# Substitutions in a nanobody directed at bacterial acyl carrier protein

Target, bacterial acyl carrier protein: MAEIKDKIRSFIVEDFLFGDDQGLEDTTSFLDEGIIDSTGMLELISFLEEQFSIEIADDEMVPENLDSISNVLSFLNRKLGSD

Starting nanobody, numbered sequentially along the chain: QVQLVESGGGLVQPGGSLRLSCAASGSIGRVLIMGWYRQAPGKQRELVAHIIGAGFLFYADSVKGRFTISRDNAKNTVYLQMNSLKPEDTAVYYCNEVSPKNARSSINGRGVTDSWGQGTQVTVSS

The two are predicted to dock like this:
């Protein structure tokens, strides 16, 4: 899980924060803080599907699953654990 | 090979409301974004609203609080409820759909495809 968290955090920092991780906490909202826009959310979804060999369904594309590092980690635990 | 058909445009007075619909048909694969853009004469096309999946909603600042995008979960149809319309909302409104080139593509690595409707005119005039 820590390795997965590091992958997710690195992707967010590199792709959306231009390498600047100031203010990015595990619970920081991607939408409320303006870190990720609509194209950015597509990039995040595609990154998760590719890195973890999963398919994210339309009904899973909700803020409860994807709007923070913590949300993504909880979602991945459910998705990978239920396989 | 997705076809998008907009409807619901028209002439309305300032302060009025319209509801736009966009129905997707054809070879409908995995749809990542549906949404609305608009273009006024002599201006660049601009984003109005996007919806991703079941719950991510994005709005241009100029329409926040007045416009609501929604999606019929059982259909490939997206709606734009436009309230408190202003003359500056006058434009052709285009439906847009964004899909990966294949089911596992990312925008950064493998690209996306865009599909566009033909547009529906919205005119806000007293």
């Amino acid at each position: 899980m820590a390795e997965i968290k590091d992958k997710i955090r690195s992707f967010i920092v590199e792709d959306f924060l231009f390498g600047d991780d100031q203010g990015l906490e595990d619970t920081t909202s991607f939408l409320d803080e303006g870190i990720i826009d609509s194209t950015g959310m597509l990039e995040l979804i595609s990154f998760l599907e590719e890195q973890f060999s999963i398919e994210i369904a339309d009904d899973e594309m909700v803020p409860e699953n994807l709007d923070s590092i913590s949300n993504v980690l909880s979602f991945l635990n459910r998705k990978l654990g239920s396989d | 090979q997705v076809q998008l058909v907009e409807s619901g445009g028209g002439l309305v007075q300032p302060g009025g409301s319209l509801r736009l619909s966009c129905a997707a048909s054809g070879s409908i694969g995995r749809v990542l974004i549906m949404g609305w853009y608009r273009q006024a004469p002599g201006k660049q096309r601009e984003l109005v609203a996007h919806i991703i999946g079941a719950g991510f909603l994005f709005y241009a600042d100029s329409v926040k609080g007045r416009f609501t995008i929604s999606r019929d979960n059982a259909k490939n149809t997206v709606y734009l409820q436009m309230n408190s319309l202003k003359p500056e909302d006058t434009a052709v409104y285009y439906c847009n759909e964004v899909s990966p080139k294949n089911a596992r593509s990312s925008i950064n690595g493998r690209g996306v495809t865009d599909s566009w409707g033909q547009g529906t005119q919205v005119t806000v005039s007293s």

All structures and effects reported here were computed rather than measured, with each outcome resting on a predicted interface.

## Phenylalanine 56 to glycine, valine 98 to glycine

The first mutant placed glycine at both positions. Phe56, in CDR2, had packed against target Leu31, Met41, Met61, Val62, Pro63 and Leu66, while Val98 had no consistent contact. Next to the starting design, the mutant was predicted to bind far more weakly. No reliable complex emerged. Emptying a hydrophobic patch was a plausible cause, although Gly98 may also have disturbed the fold.

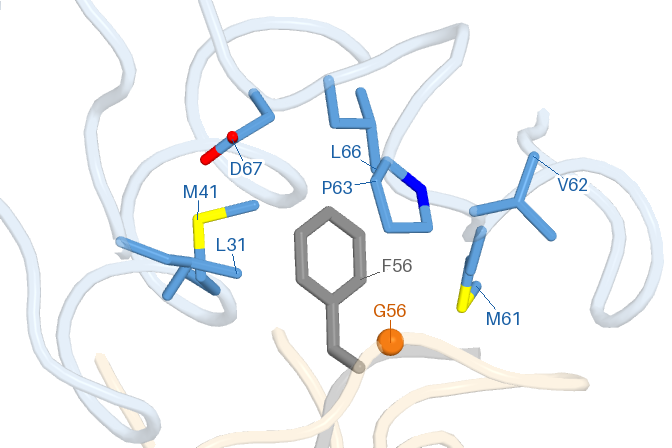
Phenylalanine 56 to glycine near target Leu31, Met41 and Met61, with the old side chain gray, the new one orange and target residues blue. These views use one predicted model apiece and draw its polar contacts as dashes; the description keeps to bonds found in a majority of the models.

## Isoleucine 52 to arginine

Arginine replaced CDR2 Ile52, which had rested on target Ser38, Met41 and Leu42. In the prediction, this change seemed to hurt binding severely. The nanobody could not be placed with confidence, probably because a long, charged side chain did not fit this largely nonpolar site.

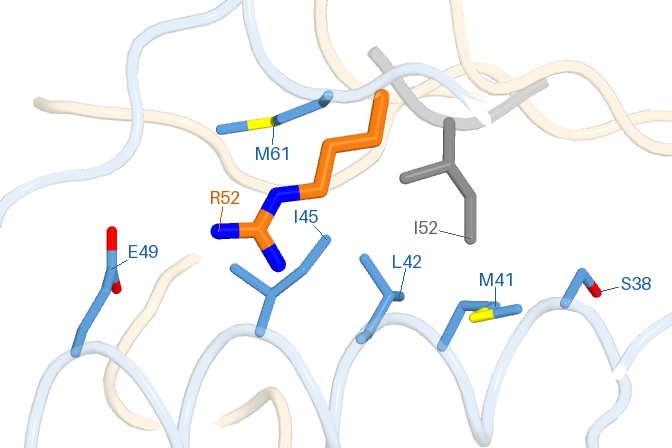
Isoleucine 52 to arginine near target Ser38, Met41 and Leu42.

## Arginine 104 to tyrosine, asparagine 108 to arginine

Both changes lay in CDR3, where Arg104 had no stable contact and Asn108 only grazed target Glu43. Together they left predicted affinity about the same and were not kept. Tyr104 remained unengaged and Arg108 merely brushed target Asp15 and Glu43, suggesting that both positions were peripheral.

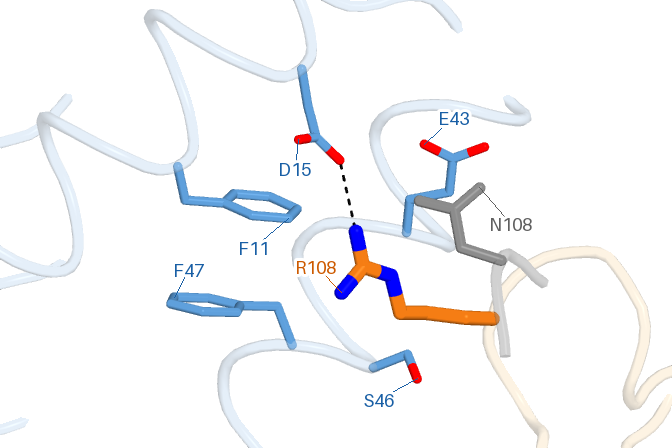
Asparagine 108 to arginine near target Asp15 and Glu43.

## Phenylalanine 56 to methionine, glycine 109 to leucine

Methionine replaced Phe56 on the target's hydrophobic patch, and leucine replaced CDR3 Gly109, which had no steady contact. With both in place, the binder was predicted to outperform the starting design, and it became the best design so far.

Met56 kept all of the phenylalanine's partners, and Leu109 reached target Thr39. Binder Ala54 also gained packing on target Asp59, as did binder Phe58 on target Met41. A flexible methionine may have fitted the patch better, or leucine may have added useful buried surface; their contributions were not separated.

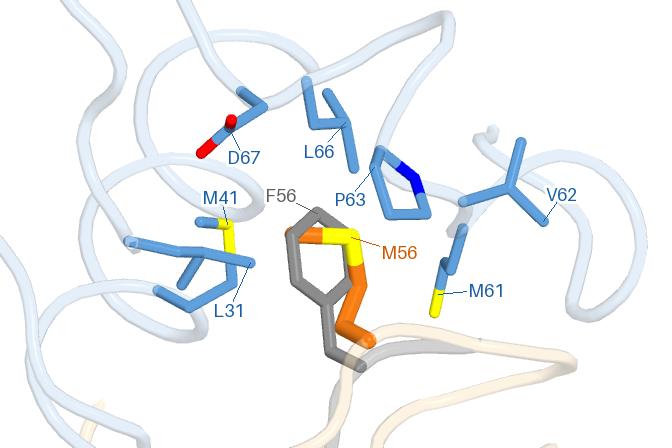
Phenylalanine 56 to methionine near target Leu31, Met41, Met61 and Pro63.

## Isoleucine 52 to glutamine, leucine 109 to lysine

Polar residues replaced Ile52, which lay against target Ser38 and Met41, and Leu109, which touched target Thr39. Next to the best design so far, the mutant was predicted to bind less well. Gln52 retained only Met41, and the salt bridge from framework Arg71 to target Asp58 disappeared. Lys109 kept Thr39 and added packing and a backbone hydrogen bond with target Glu43, so a polar amide at 52 seemed the likelier liability.

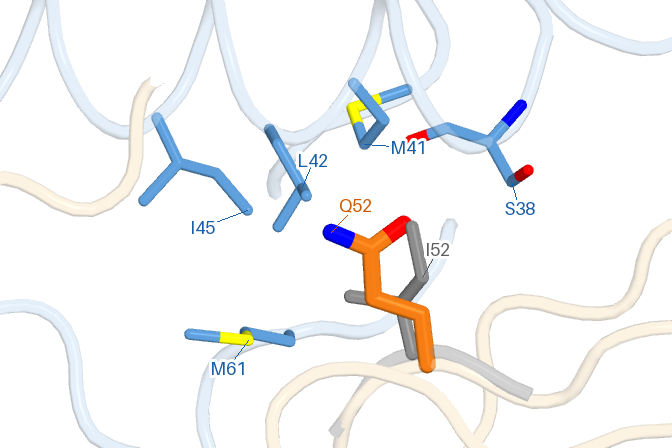
Isoleucine 52 to glutamine near target Ser38 and Met41.

## Alanine 54 to valine, methionine 56 to leucine

These CDR2 changes affected Ala54, which shared a backbone hydrogen bond with target Asp58 and touched Asp59, and Met56 on the hydrophobic patch. The pair seemed neutral for predicted binding and was not adopted. Val54 kept its contacts and added packing on Asp58, whereas Leu56 lost target Leu31 and Leu66. The gain and loss may have cancelled.

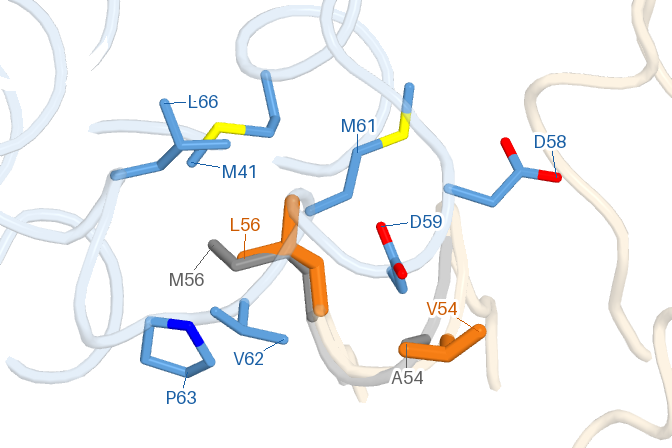
Alanine 54 to valine and methionine 56 to leucine near target Asp58, Asp59 and Met61.

## Glycine 53 to glutamate, isoleucine 107 to phenylalanine

Larger residues replaced CDR2 Gly53, which lightly touched target Asp58 and Met61, and CDR3 Ile107, which now packed on target Ile45 and Ser46. Introduced together, they sharply compromised predicted affinity. No dependable binding mode was found. Glutamate may have crowded the loop and repelled Asp58, though the aromatic ring could also have been too bulky.

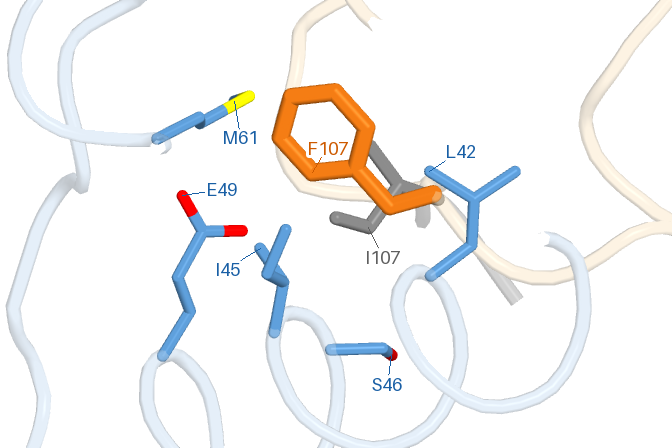
Isoleucine 107 to phenylalanine near target Ile45 and Ser46.

## Glycine 55 to tyrosine, leucine 57 to phenylalanine

Aromatic residues replaced Gly55, whose backbone hydrogen-bonded to that of target Met61, and Leu57, which grazed target Leu31. The resulting binder was predicted to underperform the best design so far. Tyr55 packed on target Val62 but lost the hydrogen bond, and Phe57 made no lasting contact. Binder Ala54 also left target Asp58 and Asp59. Disrupted CDR2 backbone pairing apparently outweighed new contacts from binder Ile107 to target Ser46 and Glu49.

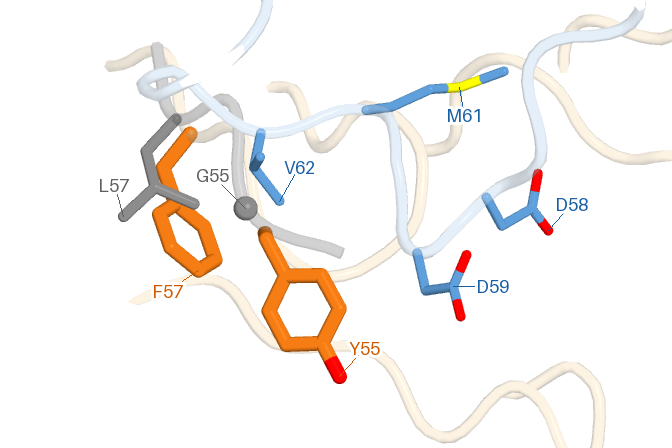
Glycine 55 to tyrosine and leucine 57 to phenylalanine near target Met61 and Val62.

## Isoleucine 52 to alanine

This mutant shortened the side chain that lay on target Ser38 and Met41. It was predicted to bind more weakly than the best design so far. Ala52 lost both partners and only skimmed target Met61, suggesting that a methyl group was too small to fill the site.

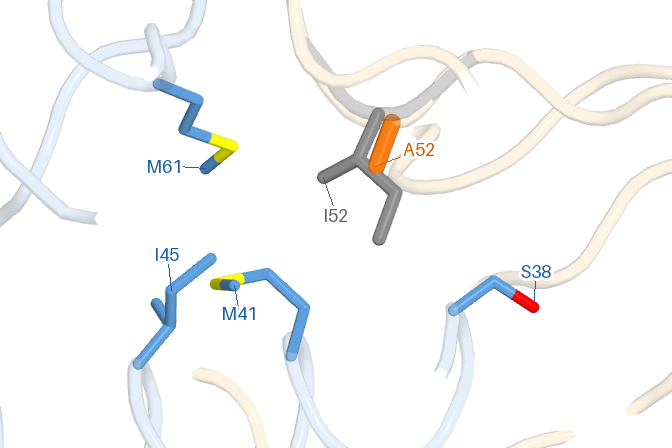
Isoleucine 52 to alanine near target Ser38, Met41 and Met61.

## Glycine 55 to serine, isoleucine 107 to tyrosine

Serine replaced Gly55, the backbone partner of target Met61, and tyrosine replaced Ile107, beside target Ile45 and Ser46. The pair seemed to hurt predicted binding. Tyr107 extended its packing to target Leu42 and Glu49, but Ser55 lost the hydrogen bond. Even a small side chain at 55 may have been incompatible with the backbone shape that glycine allowed.

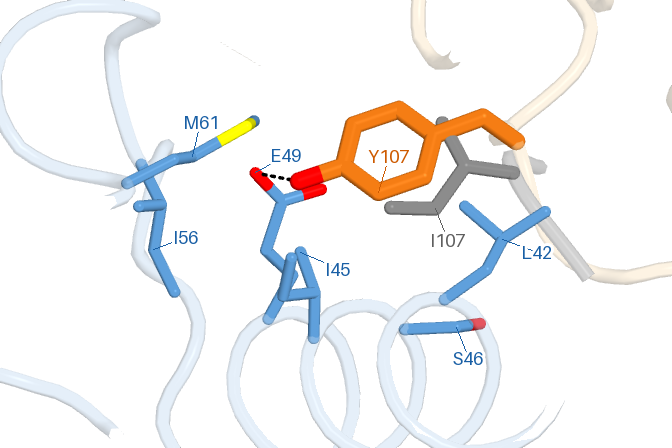
Isoleucine 107 to tyrosine near target Leu42, Ile45, Ser46 and Glu49.

## Phenylalanine 58 to arginine, asparagine 108 to serine

Arginine replaced CDR2 Phe58, which covered target Leu31, Asp37, Ser38 and Met41. Serine replaced Asn108, then in slight contact with target Ser46 and Glu50. These changes greatly reduced predicted affinity. Arg58 only grazed Ser38 and formed no salt bridge with Asp37, while Ser108 stayed marginal. Loss of the ring's packing was the probable cause.

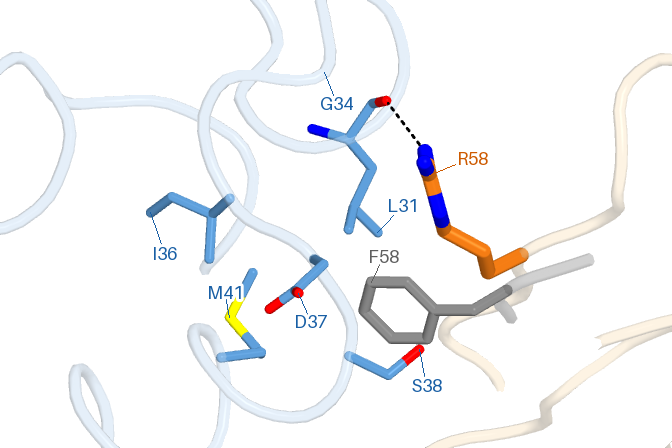
Phenylalanine 58 to arginine near target Leu31, Asp37, Ser38 and Met41.

## Phenylalanine 58 to tyrosine, leucine 109 to valine

This mutant added a hydroxyl to the ring spanning target Leu31, Asp37, Ser38 and Met41, and shortened the side chain on target Thr39. With both changes, the binder was predicted to fall short of the best design so far. Val109 still touched Thr39, but Tyr58 kept only Asp37, and binder Arg71 lost its salt bridge. The hydroxyl may have forced the ring out of its seat.

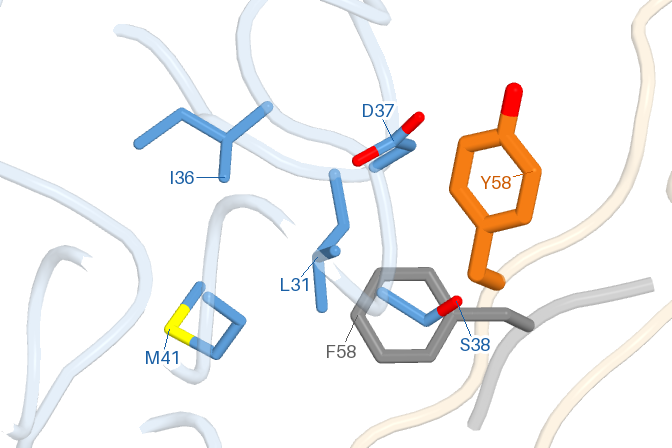
Phenylalanine 58 to tyrosine near target Leu31, Asp37 and Met41.

## Isoleucine 52 to valine

Valine removed one carbon from the side chain contacting target Ser38 and Met41. The mutant was predicted to bind better than the best design so far, and took its place. Val52 kept both partners, and binder Ile33 gained target Ser38. That gain had also appeared in poorer mutants, so the contacts did not explain the result. A slightly smaller branched side chain may simply have fitted more easily.

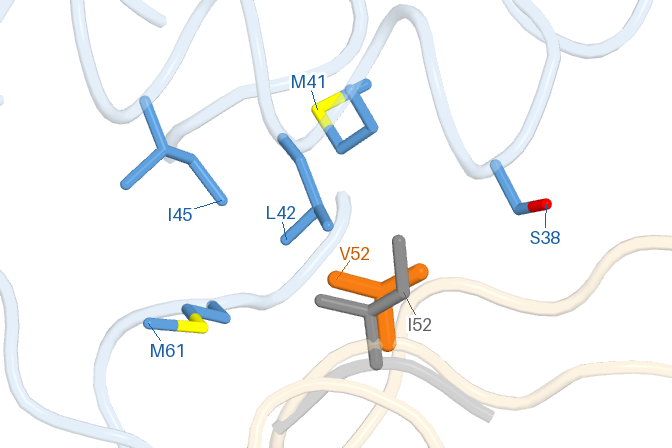
Isoleucine 52 to valine near target Ser38, Met41 and Leu42.

## Leucine 32 to arginine, phenylalanine 58 to leucine

Arginine replaced CDR1 Leu32, which packed on target Leu42, and leucine replaced Phe58 over target Leu31, Asp37, Ser38 and Met41. In the model, the pair seemed to weaken binding. Arg32 scarcely reached Leu42, and Leu58 held only Asp37. CDR3 also lost packing on target Ile45 and Thr39. Both changes reduced nonpolar contact, so either could have been responsible.

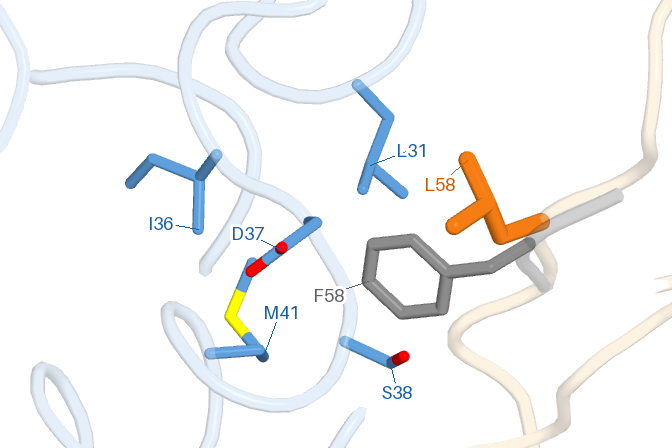
Phenylalanine 58 to leucine near target Leu31, Asp37 and Met41.

## Glycine 53 to arginine

Arginine replaced Gly53, which made only slight contact with target Asp58 and Met61. Introduced alone, it severely compromised predicted affinity. No credible complex was obtained. Since the glutamate mutant had fared similarly, limited space or a need for glycine's backbone flexibility seemed a better explanation than charge.

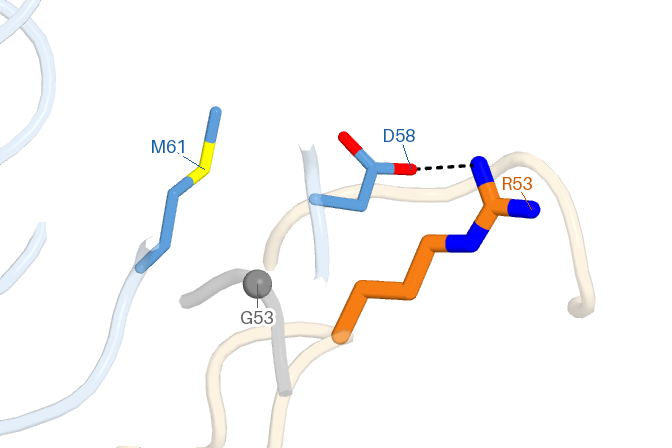
Glycine 53 to arginine near target Asp58 and Met61.

## Alanine 54 to glycine, phenylalanine 58 to serine

Smaller residues replaced Ala54, the backbone partner of target Asp58, and Phe58, on target Leu31, Asp37, Ser38 and Met41. The binder was predicted to fall far below the best design so far. Gly54 kept its hydrogen bond and took over the one to target Met61 from Gly55, but Ser58 had no stable contact. Binder Arg30 switched its salt bridge from target Glu49 to Asp58. Removing the ring may have let the interface shift.

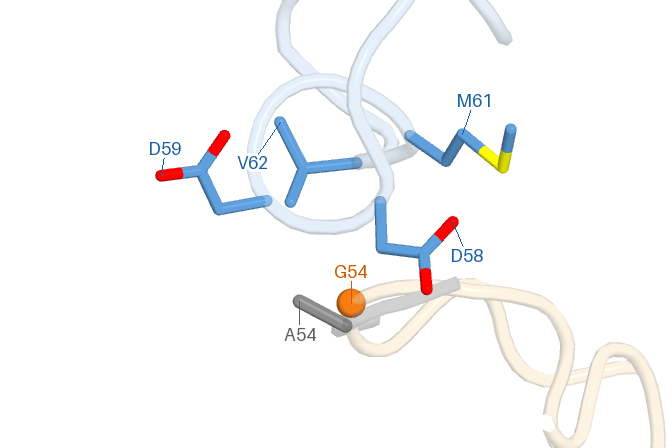
Alanine 54 to glycine near target Asp58 and Met61.

## Isoleucine 33 to arginine, glycine 111 to aspartate

Charged residues replaced CDR1 Ile33, which packed on target Ser38 and Leu42, and CDR3 Gly111, which had no steady contact. This mutant was predicted to bind better, and it became the best design so far.

Arg33 kept Leu42 and hydrogen-bonded to target Ser38 and Thr39, while Asp111 stayed unengaged. Binder Val52 gained Leu42, Leu109 moved there from Thr39, and Ile107 formed a backbone hydrogen bond with target Ser46. Arginine, with a nonpolar stem and a polar tip, probably suited this mixed surface, although it was not tested alone.

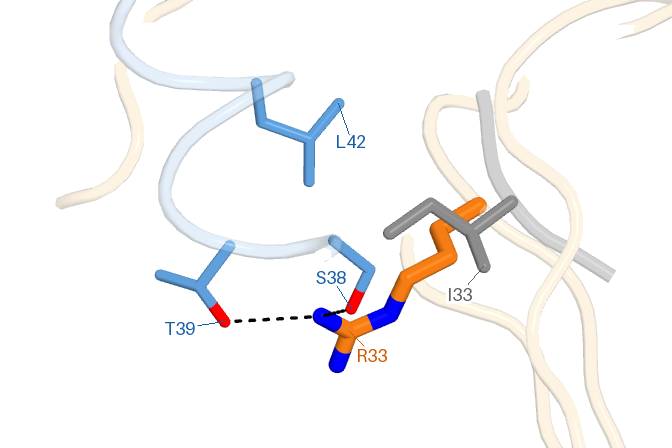
Isoleucine 33 to arginine near target Ser38, Thr39 and Leu42.

## Phenylalanine 58 to valine

Valine replaced the ring lying across target Leu31, Asp37, Ser38 and Met41. By itself, this change seemed to hurt predicted binding greatly. Val58 reached only Ser38. Together with the other mutants at this position, the result suggested that the site required a broad, flat, nonpolar side chain.

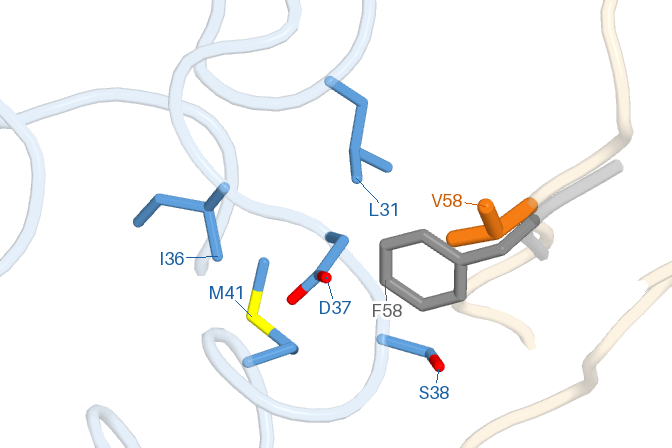
Phenylalanine 58 to valine near target Leu31, Asp37, Ser38 and Met41.

## Glycine 55 to isoleucine, leucine 109 to glutamate

Isoleucine replaced Gly55, the backbone partner of target Met61, and glutamate replaced Leu109, now on target Leu42 and Glu43. Together they lowered predicted affinity sharply. Ile55 packed on target Val62 and Pro63, but both it and binder Met56 lost their backbone bonds to Met61. Glu109 disengaged, perhaps repelled by Glu43. Both losses plausibly contributed.

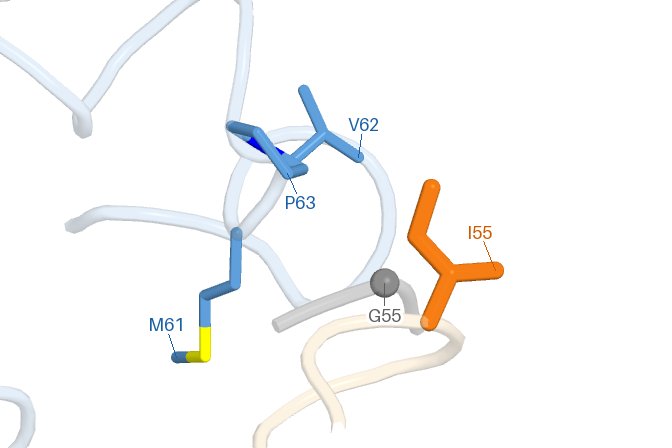
Glycine 55 to isoleucine near target Met61, Val62 and Pro63.

## Final design and preferences of the target

The best design overall carried isoleucine 33 to arginine, isoleucine 52 to valine, phenylalanine 56 to methionine, glycine 109 to leucine and glycine 111 to aspartate. Its interface was modelled with confidence, and it was predicted to bind far better than the starting nanobody.

Final sequence: QVQLVESGGGLVQPGGSLRLSCAASGSIGRVLRMGWYRQAPGKQRELVAHIVGAGMLFYADSVKGRFTISRDNAKNTVYLQMNSLKPEDTAVYYCNEVSPKNARSSINLRDVTDSWGQGTQVTVSS

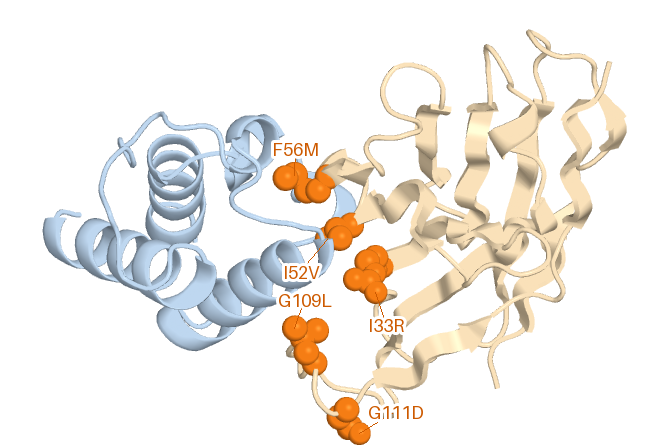
The final complex, with the target pale blue, the binder pale orange and side chains that differ from the start as orange spheres.

The predictions favored a closely fitted, hydrophobic CDR2. This meant phenylalanine at 58 over target Leu31 and Met41, a sizeable nonpolar residue such as methionine at 56 on the patch around target Met61, and compact, branched valine at 52. They also favored glycine at 53 and 55, with binder residues 54 to 56 pairing with the backbone of target Asp58 and Met61.

Around this core, the favored design set aliphatic Leu32, Ile107 and Leu109 against the target helix bearing Leu42 and Ile45. Its Arg33 hydrogen-bonded to target Ser38 and Thr39, its His50 to Ser38, and its Arg30 and Arg71 formed salt bridges with target Glu49 and Asp58, respectively.

The predictions disfavored polar or very small residues at 52, large side chains at 53, and every replacement tried at 55 and 58. Aromatic residues at 107 and charges at 32 or 109 also appeared only in poorer mutants, but that evidence came entirely from paired changes, as did the evidence at 55.